The target was a DUF1971 domain-containing protein from Sphingomonadales, possibly represented here by a single domain. Its binding site comprised an N-terminal stretch of strand, loop and short helix, plus a strand residue near the C-terminus.

Target sequence: MTEPYKSTPEFDQDSLPDALRKAHSTKEGVWGLLVVGKGAVRLVFHEPRREVSVRPGQPAVIPPQAVHHVETDGPMLMHVEFHTHDPSSAAG

Starting 87-residue minibinder: GIFKRRLGEMIEFWIFAAENSSPDNYETQGKIFEIFKKALAKLGLYAVEPTFDARIGTAVVVAENEEIADRMIKVWKQAAEEYAAQQ

This is the structural model for those sequences.
């Protein structure tokens, strides 16, 4: 796992920016990694439509240009890391 | 939306694209950011140059303290209003 070039602050269910709760994507070449520190969030990809429950220790990869949004269902802590390559491809 | 956090003695804040998070709206945020940065420079408000990441539509700004951060946030809001008035 390489280091991200940028990481957001940590958000809870109240501070999660509205922009992340709505359909959005990164530009070509930018991968997101959704990291949950506490609780769980629902990562919803739009095309094809699928949902991923993201929990501590199970970070989710968001491919470049994939339209998605985040839903909350109770208390949680999360942040997003941004990478210029697939963060799941790094062998330990 | 705007999110602030403390980094030691300084304040870091993030400006996320509101309601227009699609990649196509990132150009607008970039234009607002340029107005914002020019205004900060004229006011002498930053020591660390603000950055805008067009690939995720997000600005990151570092203020020397919370009073400066609050002033910068007001400048951002004024820049957004100025951009809107030009449309």
């Amino acid at each position: 796992m390489t280091e991200p070039y940028k990481s957001t602050p940590e958000f809870d269910q109240d501070s999660l920016p509205d922009a992340l709760r709505k359909a959005h994507s990164t530009k070509e070449g930018v991968w997101g990694l959704l990291v949950v520190g506490k609780g769980a969030v629902r990562l919803v990809f739009h095309e094809p439509r699928r949902e991923v429950s993201v929990r501590p220790g199970q970070p989710a990869v968001i491919p470049p240009q994939a339209v998605h949004h985040v839903e909350t269902d109770g208390p949680m802590l999360m942040h997003v890391e941004f990478h210029t390559h697939d963060p799941s491809s790094a062998a330990g | 939306g705007i999110f602030k956090r403390r980094l030691g003695e300084m304040i870091e804040f993030w400006i996320f694209a509101a309601e227009n998070s699609s990649p196509d709206n990132y150009e607008t945020q970039g234009k607002i950011f340029e107005i914002f940065k020019k205004a900060l420079a004229k006011l002498g408000l930053y020591a660390v140059e603000p950055t805008f990441d067009a690939r995720i539509g997000t600005a990151v700004v570092v203020a020397e303290n919370e009073e400066i951060a609050d002033r910068m946030i007001k400048v951002w809001k004024q820049a957004a209003e100025e951009y809107a008035a030009q449309q």

All structures and outcomes below were computed, and none was measured in a laboratory.

## Variant 1: D53N

Binder D53, in the third strand, hydrogen-bonded to target Y5 and lay against Y5 and K6. Replacing it with asparagine was predicted to impair binding severely, and no reliable complex emerged. Asparagine has a similar size but no charge, suggesting that the carboxylate mattered beside the tyrosine and the positive lysine.

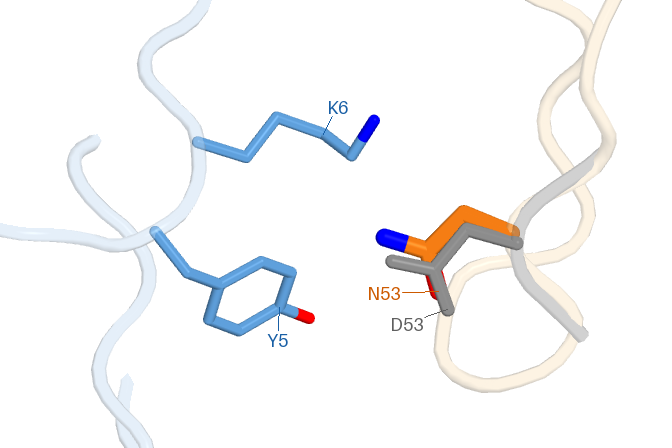
D53N overlaid on the earlier pose near target Y5 and K6, with the old side chain gray, the new one orange and target residues blue. Throughout, dashed lines are the polar contacts of just the one model drawn; the text goes by what most predictions agree on, which may be fewer bonds.

## Variant 2: S21A+D53F

Binder loop residue S21 touched target H24, while D53 engaged Y5 and K6. The double variant was predicted to bind far more weakly and could not be placed with confidence. Phenylalanine cannot reproduce the aspartate's hydrogen bond, although the two substitutions were not separated here.

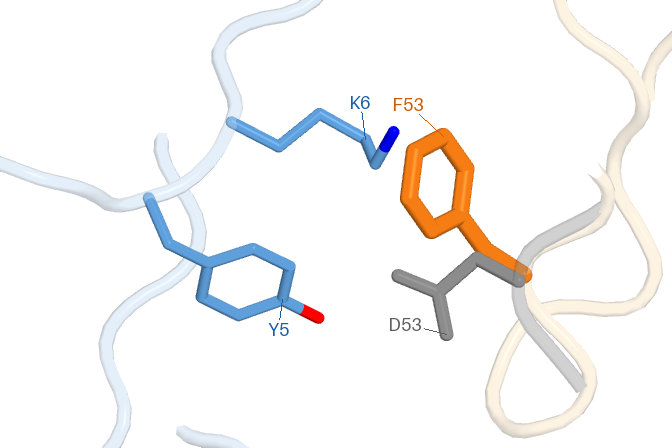
D53F overlaid on the earlier pose near target Y5 and K6.

## Variant 3: R55G

Binder loop residue R55 rested on target Y5, K27 and V30 and formed a backbone-to-backbone hydrogen bond with K27. Glycine was predicted to improve binding, giving the best design so far. Only the backbone bond remained. Glycine may have eased the turn or removed a positive charge poorly suited to the neighborhood of K27.

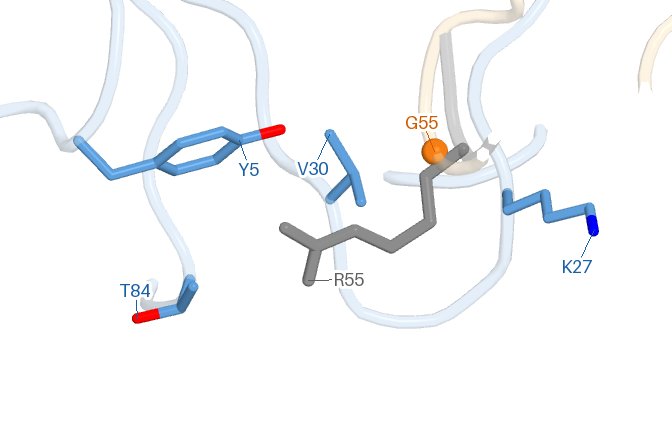
R55G with target Y5, K27, V30 and T84.

## Variant 4: G55K

Binder G55 met the target only through its backbone bond to K27. With lysine here, the design was predicted to bind more weakly, and glycine was kept. Lysine preserved that bond, added one to the target's E28 backbone and touched V30. As with arginine, a long cationic side chain apparently cost more than its contacts returned.

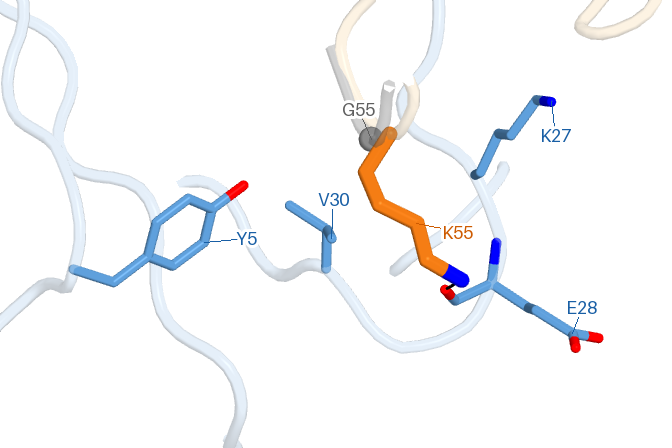
G55K with target Y5, K27, E28 and V30.

## Variant 5: R5P+G55D

Binder R5, in the first strand, lay on target P9, and G55 bonded to the K27 backbone. Together the substitutions were predicted to impair binding greatly, leaving no dependable pose. Proline could have disrupted the strand, or aspartate could have strained the turn.

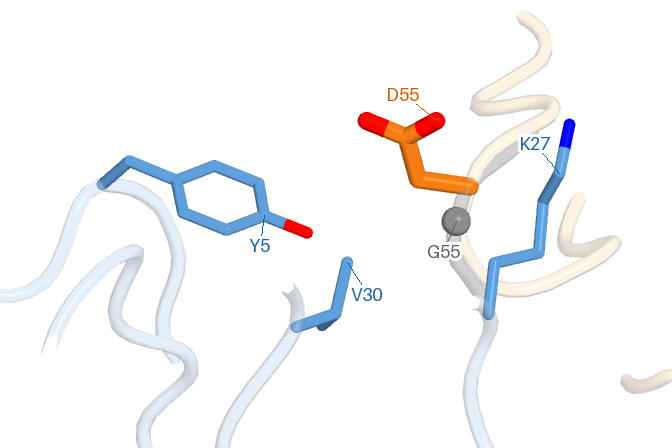
G55D with target Y5, K27 and V30.

## Variant 6: S21A

This substitution removed the hydroxyl of binder S21, which touched target H24. Predicted binding was essentially unchanged, and serine was retained. A21 formed a backbone hydrogen bond with target S25 in place of the H24 contact. This tolerance pointed to D53F as the likelier cause of the loss in variant 2.

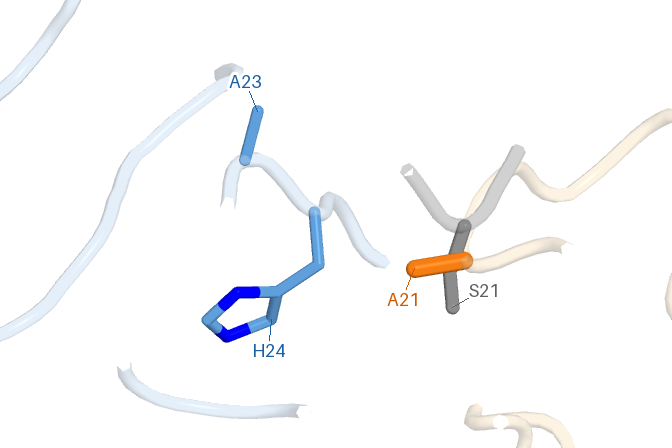
S21A with target A23 and H24.

## Variant 7: R5Y

Tyrosine replaced binder R5, which contacted target P9. The change was predicted to impair binding and was dropped. The new ring still lay on P9, so the contacts did not explain the decline.

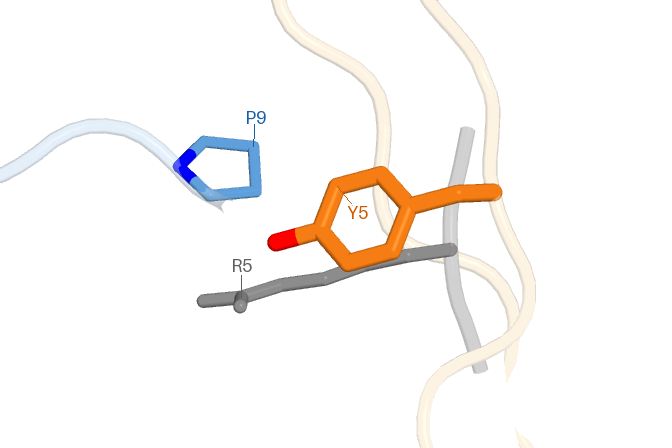
R5Y with target P9.

## Variant 8: W14F

Binder W14, in the second strand, covered target K6, S7, T8 and P9. The phenylalanine variant was predicted to bind much more weakly, and its placement was uncertain. The smaller ring probably could not span the stretch covered by the indole.

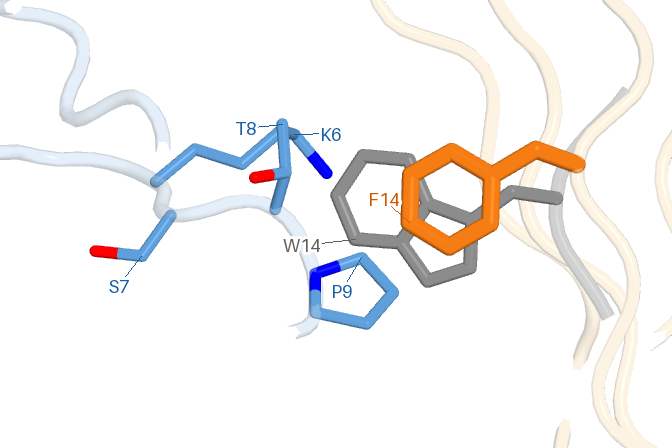
W14F with target K6, S7, T8 and P9.

## Variant 9: W14Y

Tyrosine next replaced binder W14 over the same target segment, K6 to P9. Weaker binding was predicted, so tryptophan stayed. Y14 reached only P9, supporting the inference that this surface needed a broad ring system.

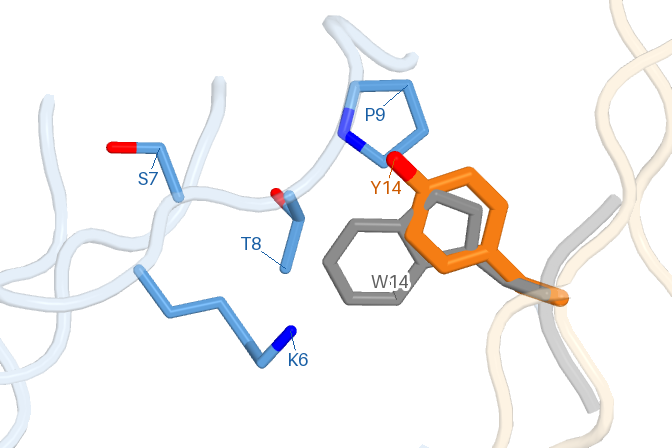
W14Y with target K6, S7, T8 and P9.

## Variant 10: E12D+Y26Q

Binder E12, in the second strand, grazed target P9, and Y26, in the first helix, hydrogen-bonded to the target's S25 backbone. The pair was predicted to impair binding sharply, with no credible complex. Glutamine may have lacked tyrosine's reach and rigidity, but aspartate also suits strands poorly, so either could have been responsible.

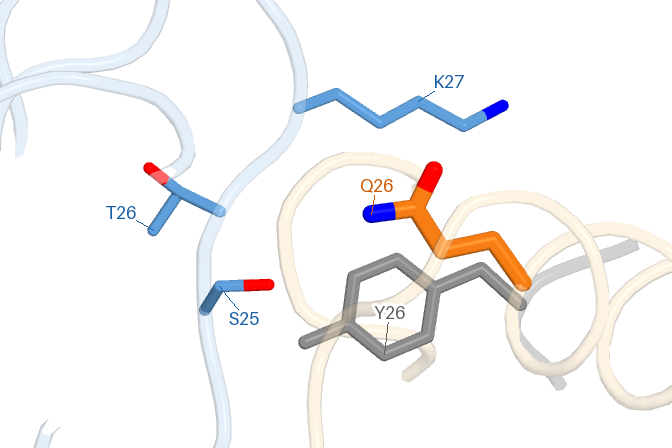
Y26Q overlaid on the earlier pose near target S25, T26 and K27.

## Variant 11: G1S

The binder's N-terminal G1 made no persistent contact with the target. Serine was predicted to improve binding and joined R55G in the best design so far. S1 hydrogen-bonded to the backbone of target A19, probably tethering a loose chain end to the short helix.

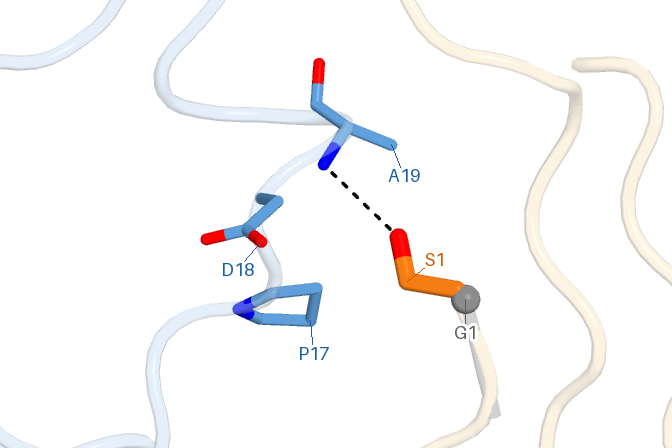
G1S with target P17, D18 and A19.

## Variant 12: R5H+S21V

Binder R5 lay on target P9, while S21 now only brushed target A23, H24 and S25. This variant was predicted to bind far more tightly and became the best design so far.

H5 stayed on P9, and V21 had no lasting target contact. Nearby, binder P23 shifted from target K27 to A19, and binder D24 gained contact with target H24 and a hydrogen bond to the S25 backbone. Binder E19 lost target K22, and D53 no longer packed against Y5. A reseated loop may have explained the gain, but neither substitution was tested alone.

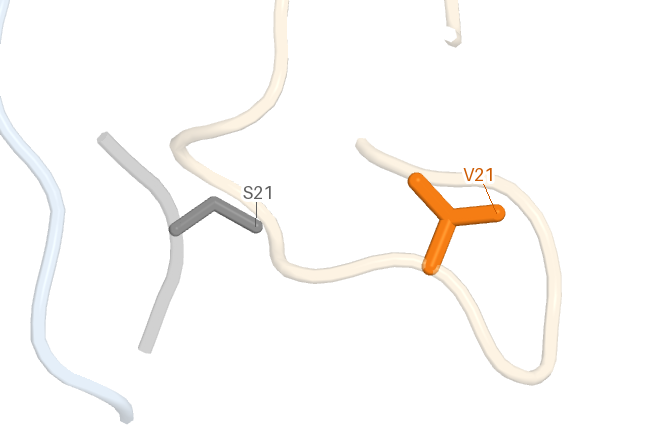
S21V, with the old binder overlaid on the new pose and no target residue close enough to be drawn.

## Variant 13: I56V

Binder loop residue I56 sat against target K6 and F82. Shortening it to valine was predicted to impair binding severely. V56 kept F82 but lost K6, and although binder T58 gained a hydrogen bond to K6, the new P23 and D24 contacts disappeared. Isoleucine's extra carbon seemed to help seat the wider interface.

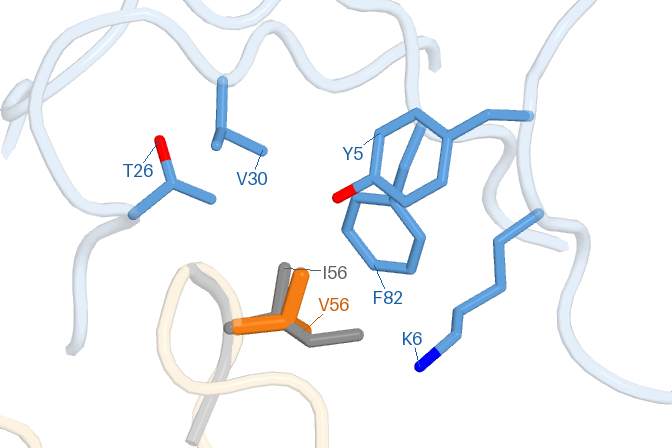
I56V with target Y5, K6, T26, V30 and F82.

## Variant 14: S1A+F3Y

Binder S1 now touched target P17 and hydrogen-bonded to the D18 and A19 backbone, while F3, in the first strand, lay on target P9, F11 and S15. The combination was predicted to bind much more weakly. Y3 kept the same partners, but A1 lost its hold, and binder D24 lost a hydrogen bond to target S25. The missing serine hydroxyl was a plausible cause, though a penalty from tyrosine could not be excluded.

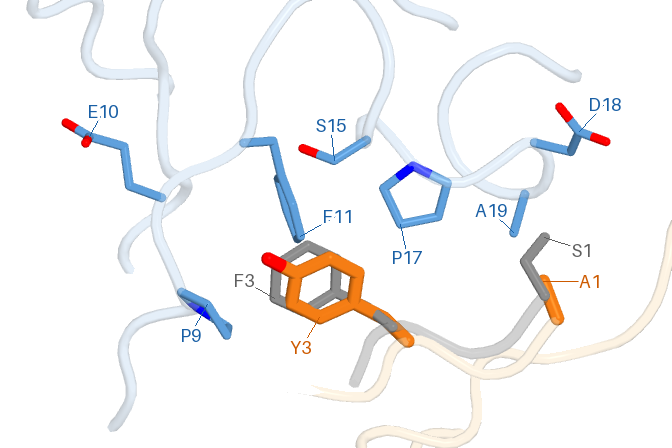
S1A+F3Y with target P9, F11, S15, P17, D18 and A19.

## Variant 15: A17V

Binder A17, in the second strand, made only glancing contact with target A19. For valine, a large loss of binding was predicted. V17 made no stable target contact, and the P23 and D24 contacts from variant 12 vanished, although binder V21 reached target V67 and D53 again packed against Y5. The branched side chain may have displaced the neighboring loop.

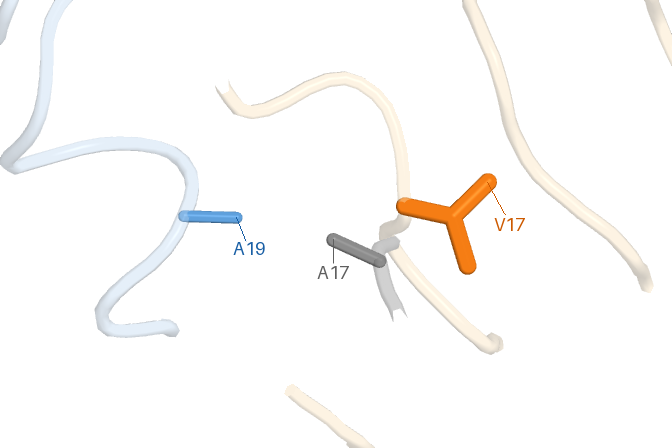
A17V with target A19.

## Variant 16: A17T+I56M

Binder A17 bordered target A19, and I56 contacted target K6 and F82. These substitutions were predicted to impair binding greatly. Both new residues kept their partners, but binder P23 lost target A19. Threonine branches like valine and may likewise have disturbed the loop, although methionine's contribution was unresolved.

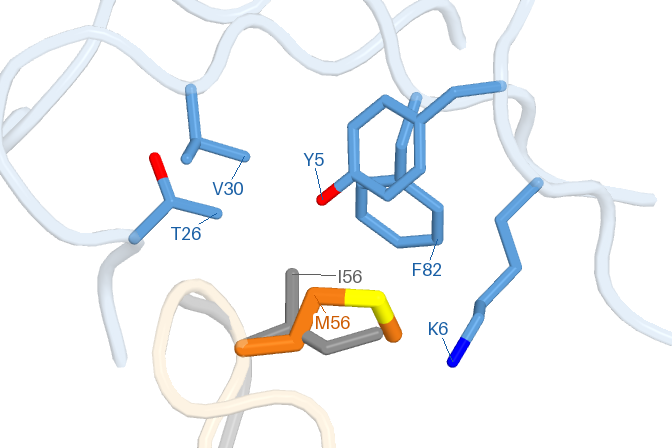
I56M with target Y5, K6, T26, V30 and F82.

## Variant 17: F16W+A54R

Binder F16, in the second strand, rested on target F11 and P17, and loop residue A54 skimmed target K27. Far weaker binding was predicted, and no trustworthy pose was obtained. Tryptophan may have overfilled the hydrophobic patch, or arginine may have been repelled by K27.

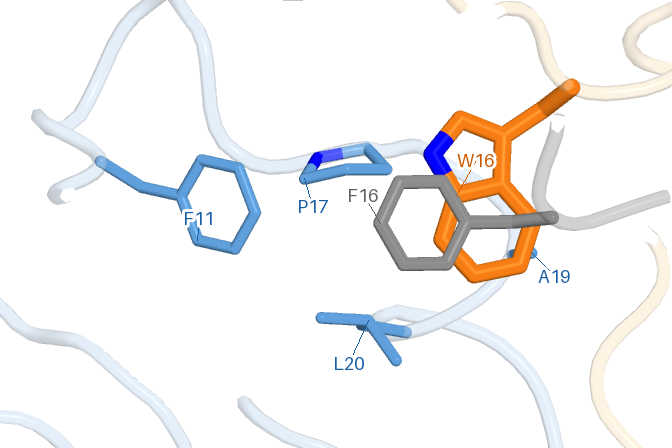
F16W with target F11, P17, A19 and L20.

## Variant 18: A54V

Valine replaced binder A54 at its marginal contact with target K27. The variant was predicted to bind more weakly and was not kept. V54 pressed on K27, and binder E27 formed a salt bridge with that lysine, but the P23 and D24 contacts from variant 12 were lost. Added bulk probably shifted the binder at their expense.

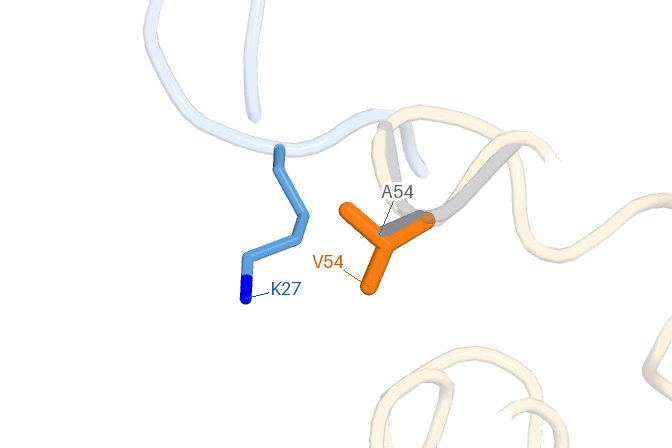
A54V with target K27.

## Final design and target preferences

Variant 12, carrying G1S+R5H+S21V+R55G, was the best overall. Its interface was modelled with confidence, and it was predicted to bind far more tightly than the starting design.

Final sequence: SIFKHRLGEMIEFWIFAAENVSPDNYETQGKIFEIFKKALAKLGLYAVEPTFDAGIGTAVVVAENEEIADRMIKVWKQAAEEYAAQQ

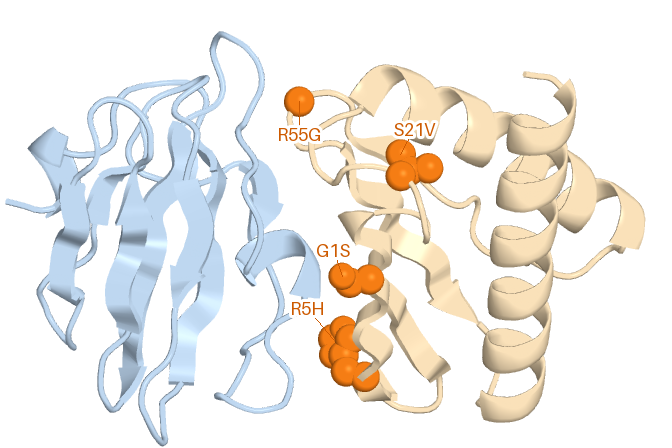
The final complex, with the target pale blue, the binder pale orange and side chains that differ from the start as orange spheres.

The predictions favored an aromatic binder face, with tryptophan at position 14 across target K6 to P9. F3 and F16 flanked target F11 and H5 met P9, although these residues' individual contributions were not isolated. Near target Y5, K6 and F82, the predictions favored aspartate at binder position 53, isoleucine at 56, and glycine at 55 for a backbone bond to K27. At the other edge, serine at position 1 bonded to the target's D18 and A19 backbone, while binder P23 lay on A19 and K22, and D24 and Y26 bonded to S25.

The predictions disfavored smaller rings at position 14, loss of the charge at 53, long cationic side chains at 55, shortening at 56, and branched replacements for the alanines at 17 and 54. New local contacts tended not to help when the binder loop at P23 and D24 lost its hold on the target.